Scientist: The target is transcription elongation factor GreA from Propionibacteriaceae: MVEQETVWLTRDAFEKLSNELDHLKTHGRPEVAAKIAAAREEGDLSENGGYHAARDEQGQMEGRIAQLEQMLRTAQVGDAPADPNEVCVGTLVTIAYFDDEDDTETFLLGSREMLALDEEIETHVFSPQSPLGGAVLGAAKGDKVSYKAPNGRNIEVTILDVAPFEG

The starting nanobody, numbered sequentially along the chain, is: QVQLVESGGGLVQPGGSLRLSCVDSRSTGTIIFGNWYRQAPGKERELVAALFGRRETNYADSVKGRFTISRDNAKNTVYLQMRDLKPEDTAVYYCNLVSAGGEGFGPWGQGTQVTVSS

Here is the predicted structure of the unmutated complex.
Amino acid sequence: MVEQETVWLTRDAFEKLSNELDHLKTHGRPEVAAKIAAAREEGDLSENGGYHAARDEQGQMEGRIAQLEQMLRTAQVGDAPADPNEVCVGTLVTIAYFDDEDDTETFLLGSREMLALDEEIETHVFSPQSPLGGAVLGAAKGDKVSYKAPNGRNIEVTILDVAPFEG
Amino acid sequence: QVQLVESGGGLVQPGGSLRLSCVDSRSTGTIIFGNWYRQAPGKERELVAALFGRRETNYADSVKGRFTISRDNAKNTVYLQMRDLKPEDTAVYYCNLVSAGGEGFGPWGQGTQVTVSS
């Protein structure tokens, strides 16, 4: 079984995460190594709180590096569409169910990783591979699209608004 | 892991009221489809009320005018407001729901007991 974990990113998000990875490898690693070396000069390492803190920092950073390397290796990157009203990865989409202006939803098309700076935000996220996400991908403001619910009924939605996600 | 949970049942007198709640922790986004069923001892589970979208609702003939199904998307909850309860409404009540996330129906919950007796 292939355990591919697809992450859907905008080009901008991909570049930001790539820059973070480069920064960690070129700046973060040497900095933590220096902290560890400085702590070693203080004798008994089993009692040295600065040494243990630096080793914990190293572990967290190497964990983040591994995460970024895996994510960026397998990410699906969406380019911005020529039409700014077109739904694509990285857009905030507002829809109305069954043309009912009182039954609306706003969501981000993409992956939760695109919310990296706003961990507390409660924006719903749907992937392009979800039934709703797949149905709206490539649609434009004013379009009507549909998808099937698990009970076989069609769910119709109208695209009310499309905006870039400003993360 | 937390799944579908029904609540709000209890013992009431004829003519009384209860509001049942249904929460599915797997749900995300707008609740598109919600159902309430009931099962009296020795009988088959029967559909009592259904909702599809904001405005489409259907009810069993035996409960029309007395029961109201509704949803609260902010709380990921489907409700069944029961009024003018009768002894024949005594049953375990079960729900299921589907949200915009496209999740299929999960396993039934444990249900919530409604008992109408003097």
């Amino acid at each position: 079984m292939v355990e591919q974990e697809t992450v859907w990113l905008t080009r901008d998000a991909f570049e930001k995460l790539s820059n973070e990875l480069d920064h960690l490898k070129t700046h973060g690693r040497p900095e933590v190594a220096a902290k560890i070396a400085a702590a070693r000069e203080e004798g008994d390492l089993s009692e040295n709180g600065g040494y243990h803190a630096a080793r914990d920092e190293q572990g967290q950073m190497e964990g983040r590096i591994a995460q970024l390397e895996q994510m960026l290796r397998t990410a699906q990157v969406g380019d911005a569409p020529a039409d700014p009203n077109e739904v694509c990865v990285g857009t905030l989409v507002t829809i109305a169910y069954f043309d009912d202006e009182d039954d609306t939803e706003t969501f981000l098309l993409g992956s939760r990783e695109m919310l990296a700076l706003d961990e507390e935000i409660e924006t719903h996220v749907f992937s392009p591979q979800s039934p709703l996400g797949g149905a709206v991908l490539g649609a434009a403001k004013g379009d009507k699209v549909s998808y099937k619910a698990p009970n076989g009924r069609n769910i119709e939605v109208t695209i009310l608004d499309v905006a870039p996600f400003e993360g | 892991q937390v799944q579908l949970v029904e609540s709000g049942g209890g013992l009431v007198q004829p003519g009384g009221s209860l509001r049942l709640s249904c929460v599915d922790s797997r749900s995300t986004g707008t609740i598109i489809f919600g159902n309430w069923y009931r099962q009296a001892p020795g009988k088959e589970r029967e559909l009592v009320a259904a909702l599809f979208g904001r405005r489409e609702t259907n009810y069993a003939d035996s409960v029309k005018g007395r029961f109201t199904i509704s949803r609260d998307n902010a709380k990921n909850t489907v409700y069944l407001q029961m009024r003018d309860l009768k002894p024949e409404d005594t049953a375990v009540y079960y729900c299921n729901l589907v949200s915009a996330g496209g999740e299929g129906f999960g396993p039934w919950g444990q249900g919530t007991q409604v008992t109408v007796s003097s």

Colleague: However plausible they seem, the structures and binding effects here are all computed rather than measured.

Scientist: What does F33->Y do in the binder's CDR1?

Colleague: It is predicted to impair binding. F33 rests against the target's N151, and tyrosine keeps the ring but adds a hydroxyl, which may be hard to accommodate there. The mutant has no reliable pose to check that against. The starting design remains the reference, meaning the best design so far, on which each swap is made and judged.

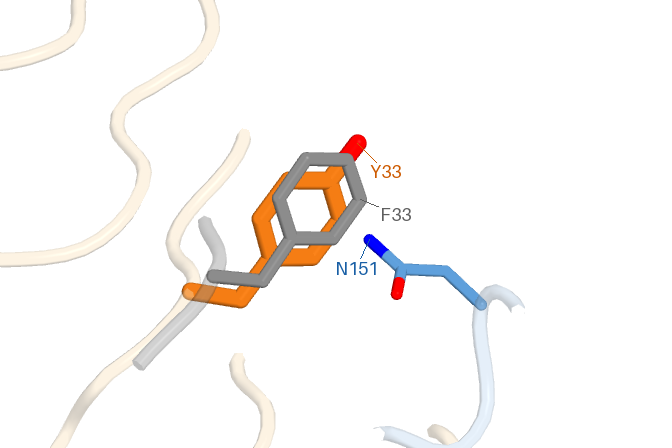
The binder's F33->Y swap beside target N151, with the old side chain gray, the new one orange and the target residue blue. Dashes in these pictures mark polar contacts in a single prediction; the text follows the consensus of the predictions, so the two can differ.

Scientist: And T30->I, in the same loop?

Colleague: That mutant is less likely to bind, by the model. T30 lies against target Y97 and hydrogen-bonds to target E105 through both backbone and side chain. Isoleucine is similarly branched but has no hydroxyl to offer the carboxylate. That is a likely cause, though its own contacts are uncertain.

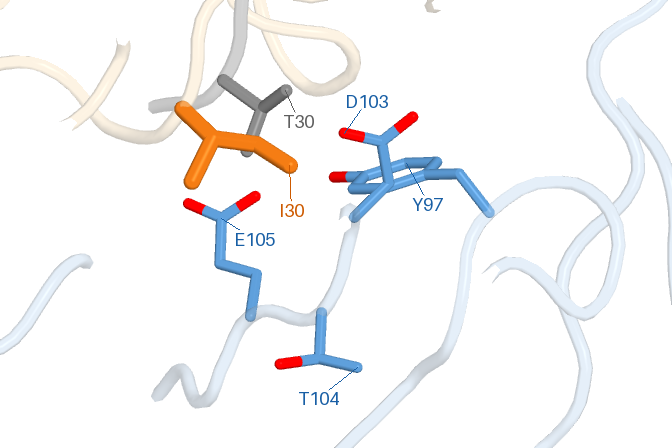
T30->I, shown with target Y97, D103, T104 and E105.

Scientist: Back at position 33, what about F33->T?

Colleague: It is computed to be strongly unfavorable, and no dependable pose emerges. Threonine removes the ring that meets target N151. Since tyrosine costs less, I infer that aromatic bulk matters here, with the unsubstituted ring fitting best.

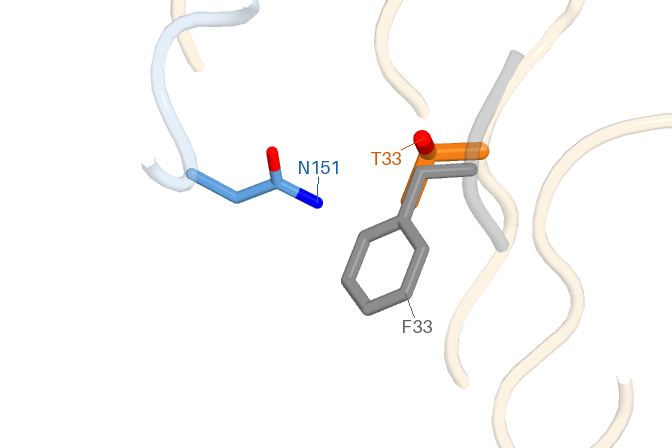
F33->T next to target N151.

Scientist: How does R55->Y fare in CDR2?

Colleague: The swap is predicted to be damaging. In the reference, R55 forms salt bridges with D100 and D102 in an acidic target loop. Neutral tyrosine cannot replace that charge pairing, which may explain the loss, although where it would settle is unclear.

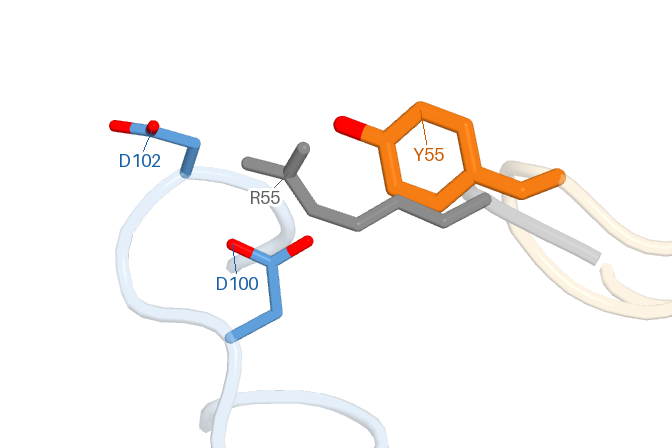
R55->Y with target D100 and D102.

Scientist: What happens with A100->Y in the binder's CDR3?

Colleague: By the model, binding becomes far less likely. The alanine only grazes target Y97, E105, F126, L132 and Y147. Light contact with these neighbors need not mean there is room for a ring, and tyrosine probably crowds them. The mutant cannot be placed with confidence, so crowding remains an inference.

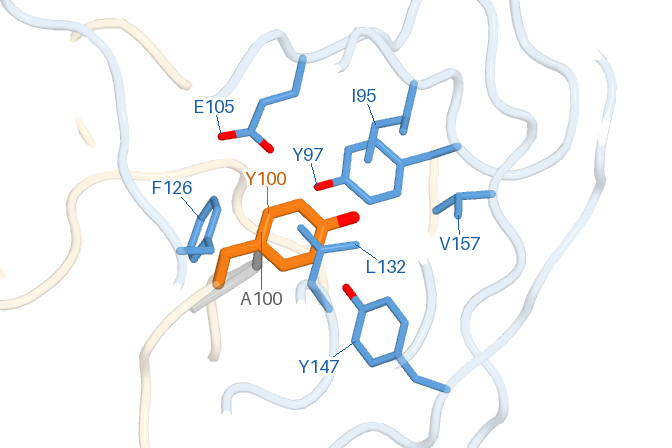
The A100->Y mutant laid onto the reference pose, among target residues including Y97, E105, F126, L132 and Y147.

Scientist: And F52->L in CDR2?

Colleague: That is predicted to impair binding severely. F52 sits against target F98 and R153. A flat ring suits both an aromatic neighbor and arginine's guanidinium group, and leucine's hydrophobicity alone may be a poor substitute. There is no trustworthy pose showing the leucine's contacts.

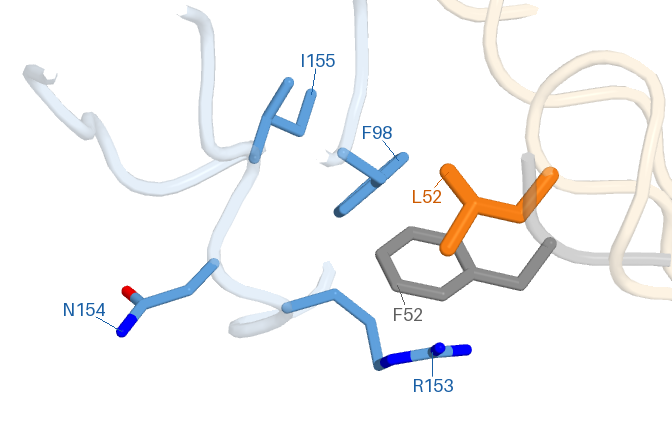
F52->L near target F98, R153, N154 and I155.

Scientist: What about G29->S in CDR1?

Colleague: It is computed to be unfavorable. G29 merely brushes target E105, H124 and F126, and the mutant's placement is uncertain, so contacts explain little. Perhaps the loop needs a backbone shape that glycine adopts more easily.

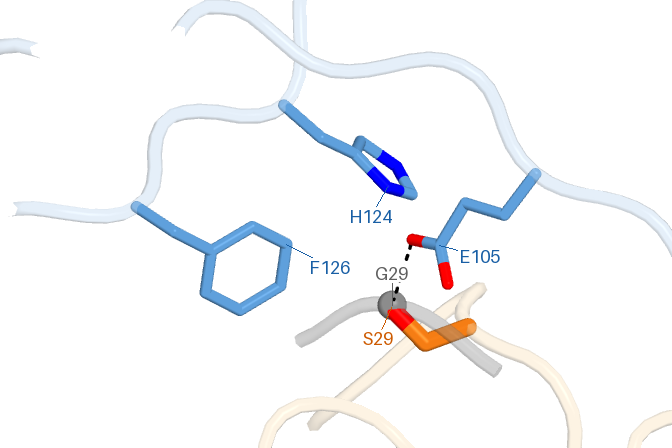
G29->S alongside target E105, H124 and F126.

Scientist: What does V98->F do in the binder's CDR3?

Colleague: It is predicted to improve binding greatly. Valine contacts only target P150, while phenylalanine reaches A149, P150 and I155. The larger side chain seems to cover this nonpolar patch more fully, and the gain comes even though binder R55 loses its salt bridge to target D102. This mutant becomes the reference.

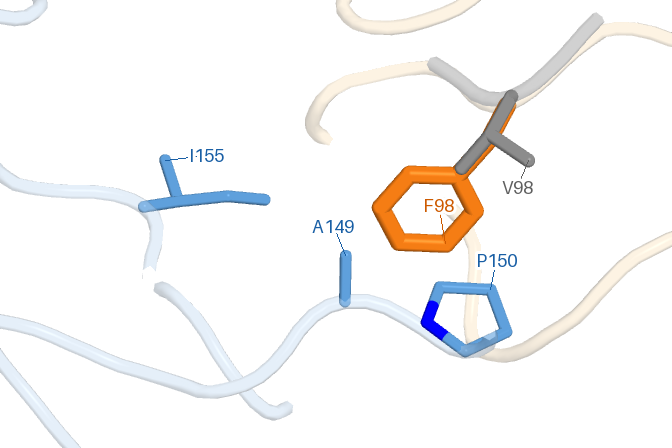
The binder's V98->F swap with target A149, P150 and I155.

Scientist: From there, how does F98->L at that binder position compare?

Colleague: The mutant is much less likely to bind, by the model. Leucine keeps target P150 but gives up A149 and I155. Elsewhere, binder F105 loses contact with P150, while binder F33 picks up I155. With both valine and leucine well behind, the patch appears to favor a broad ring over a smaller aliphatic group. The binder keeps F98.

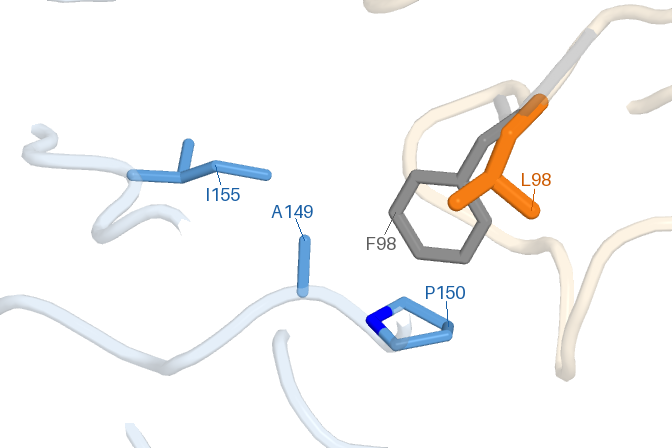
The binder's F98->L swap with target A149, P150 and I155.

Scientist: And G53->L in CDR2?

Colleague: That swap is predicted to be advantageous. Glycine makes only glancing contact with target D103, whereas leucine settles against the target's Y97 and F98. Binder R55 also comes to rest on target F98, though the binder's own F98 loses target I155. Covering aromatic surface with a nonpolar side chain plausibly supplies the gain. The reference now carries G53->L + V98->F.

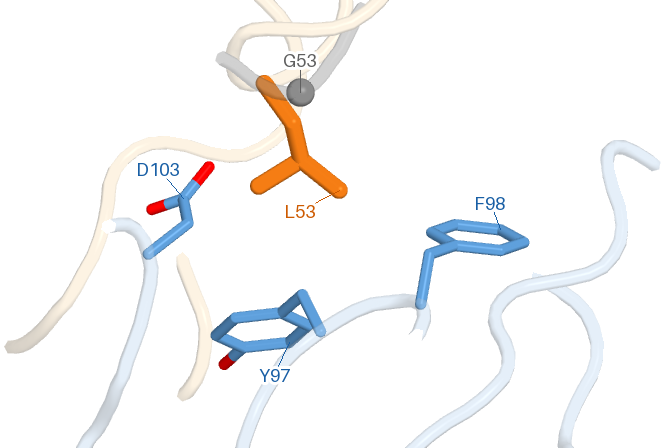
G53->L beside target Y97, F98 and D103.

Scientist: Next door in the binder, what comes of R54->Y?

Colleague: It is computed to be about neutral, so the reference stays. R54 forms salt bridges with target D100 and D102, lies against D102 and D103, and hydrogen-bonds to D103 through its backbone. Tyrosine retains only the D103 contacts. Binder T28 also gains a hydrogen bond to target H124, and binder F105 loses target P150, so gains and losses might be offsetting each other.

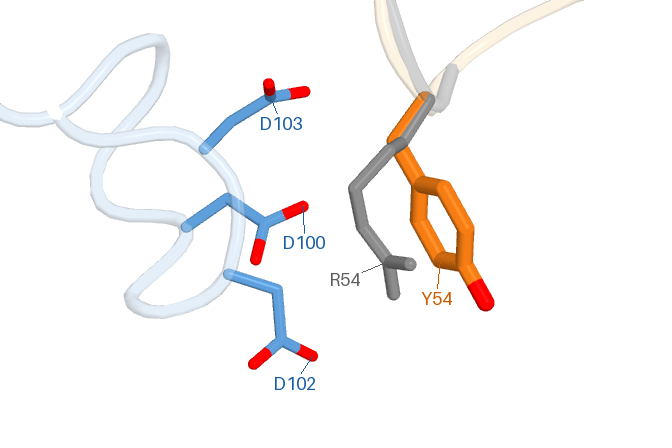
R54->Y with target D100, D102 and D103.

Scientist: What if that side chain is removed, with R54->G?

Colleague: The swap is predicted to be tolerated, with no real gain, and is not carried forward. Only the backbone hydrogen bond to target D103 survives. This suggests that the arginine's salt bridges add little net benefit, perhaps because water competes well for those charges.

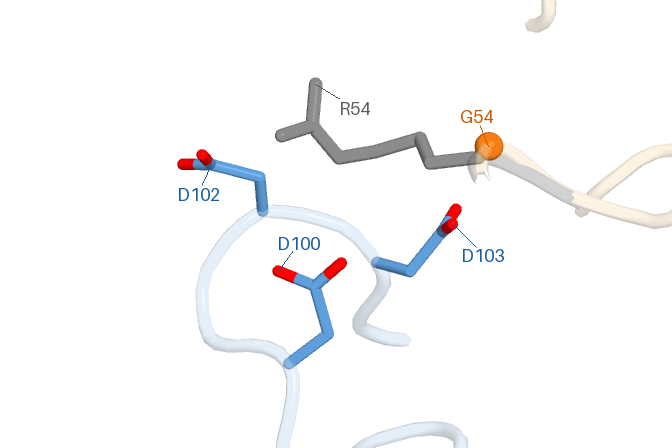
R54->G at target D100, D102 and D103.

Scientist: How about E103->I in the binder's CDR3?

Colleague: By the model, this mutant is about as likely to bind as the reference. Glutamate skims target Q129, P131 and P150, and isoleucine just skims the prolines. Neither seems engaged enough for its charge or hydrophobicity to matter, and E103 stays.

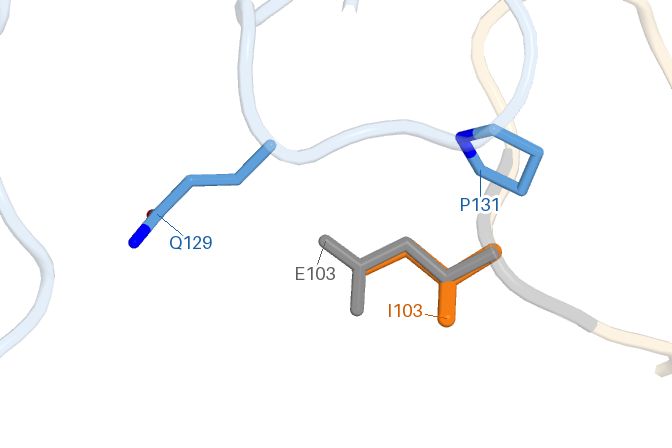
The binder's E103->I swap near target Q129 and P131.

Scientist: And G101->Y, also in CDR3?

Colleague: Predicted binding is essentially unchanged. Glycine hardly reaches target F126 and S130. Tyrosine lies against target E105, H124 and F126, and hydrogen-bonds to E105 and the backbone of T106.

Its surroundings shift too. Binder T30 gains contact with target D103 and E105, and binder N73 gains a hydrogen bond to D103. But binder R54 loses its packing and backbone bond with D103, and binder A100 loses target F126. The swap seems to trade one set of interactions for another, and the reference keeps glycine.

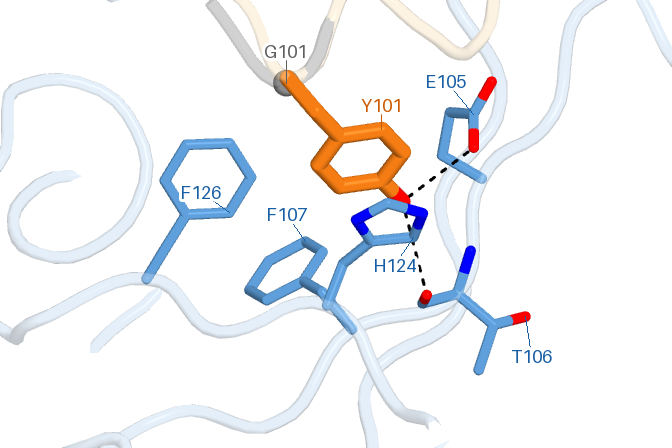
G101->Y, with the old binder laid onto the new pose, beside target E105, T106, F107, H124 and F126.

Scientist: What does I32->L do in CDR1?

Colleague: It is computed to be neither favorable nor unfavorable. Isoleucine spans target Y97 and I155, while leucine keeps only Y97. Binder F33 and F52 both gain contact with I155, which may make up the difference. I32 is retained.

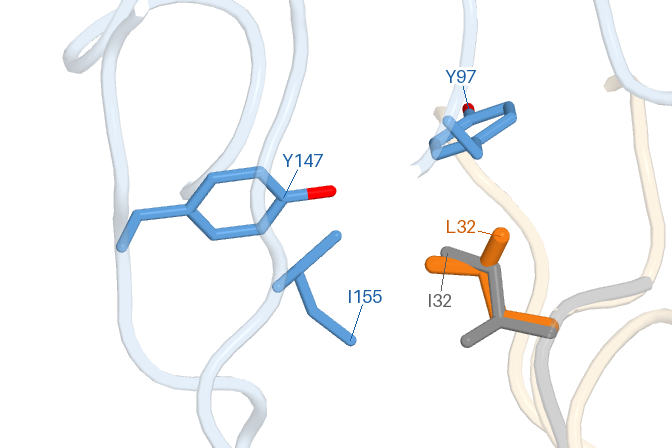
I32->L among target Y97, Y147 and I155.

Scientist: Returning to CDR2, what about R54->I?

Colleague: That is predicted to be tolerated without advantage, leaving the reference as it is. Isoleucine loses the salt bridges but still rests on target D102 and D103 and keeps the backbone bond to D103. Arginine, tyrosine, glycine and isoleucine all fare alike, so side-chain identity appears to matter little here.

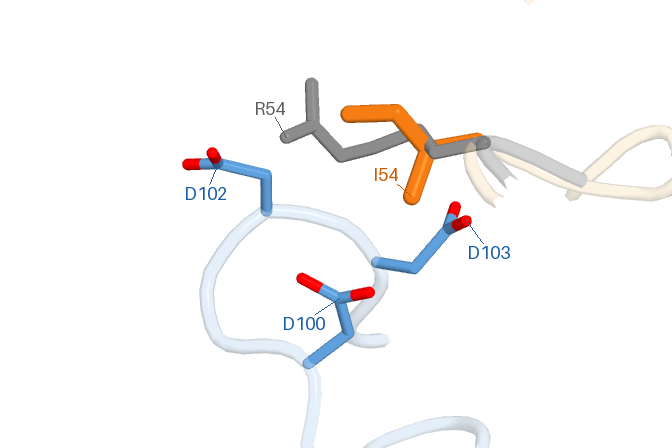
R54->I alongside target D100, D102 and D103.

Scientist: And G101->D in CDR3?

Colleague: The model makes binding about equally likely. Aspartate turns glycine's faint contact with target F126 into closer packing, but a carboxylate probably gains little from a nonpolar ring. As with tyrosine, added contact here brings no predicted benefit, and the swap is not kept.

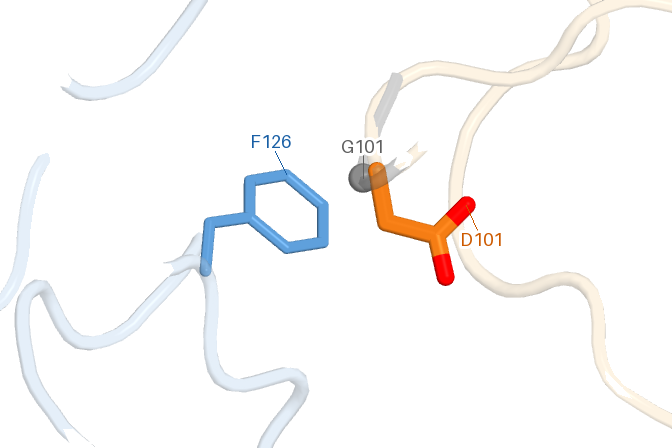
G101->D next to target F126.

Scientist: Which design comes out best overall?

Colleague: The one carrying G53->L + V98->F. By the model, it is far more likely to bind than the starting nanobody, and its interface is predicted with confidence. Its sequence is: QVQLVESGGGLVQPGGSLRLSCVDSRSTGTIIFGNWYRQAPGKERELVAALFLRRETNYADSVKGRFTISRDNAKNTVYLQMRDLKPEDTAVYYCNLFSAGGEGFGPWGQGTQVTVSS

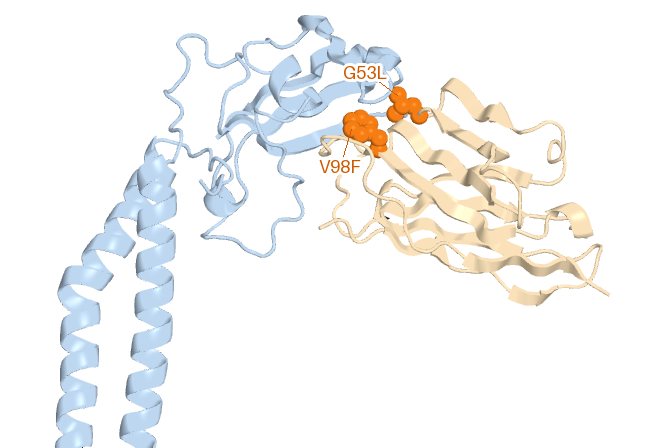
The whole final complex, with the target pale blue, the binder pale orange and the side chains from G53->L + V98->F as orange spheres.

Scientist: So what does this target want from a binder?

Colleague: The predictions favor well-fitted nonpolar side chains on two target patches. Around target A149, P150 and N151, they favor phenylalanine at binder positions 98 and 33, with binder F105 also in contact but untested. Around target Y97 and F98, they favor leucine at binder position 53 and phenylalanine at 52, which also meets target R153. Either isoleucine or leucine serves at binder position 32.

Among polar contacts, they favor binder T30, whose hydroxyl pairs with target E105. Binder E56 and R71 form modelled salt bridges with target R153 and D103, respectively, though no swap tests them. Arginine is preferred to tyrosine at binder position 55 in the starting design, but in the final one it rests on target F98 without salt bridges, so charge may not be its whole role.

On the binder, the predictions argue against shrinking the rings at 33, 52 or 98, adding a hydroxyl to F33, putting isoleucine at 30, or enlarging G29 to serine or A100 to tyrosine. Positions 54, 101 and 103 accept the swaps tried but gain nothing from them, so an extra contact or salt bridge is not enough by itself to improve predicted binding.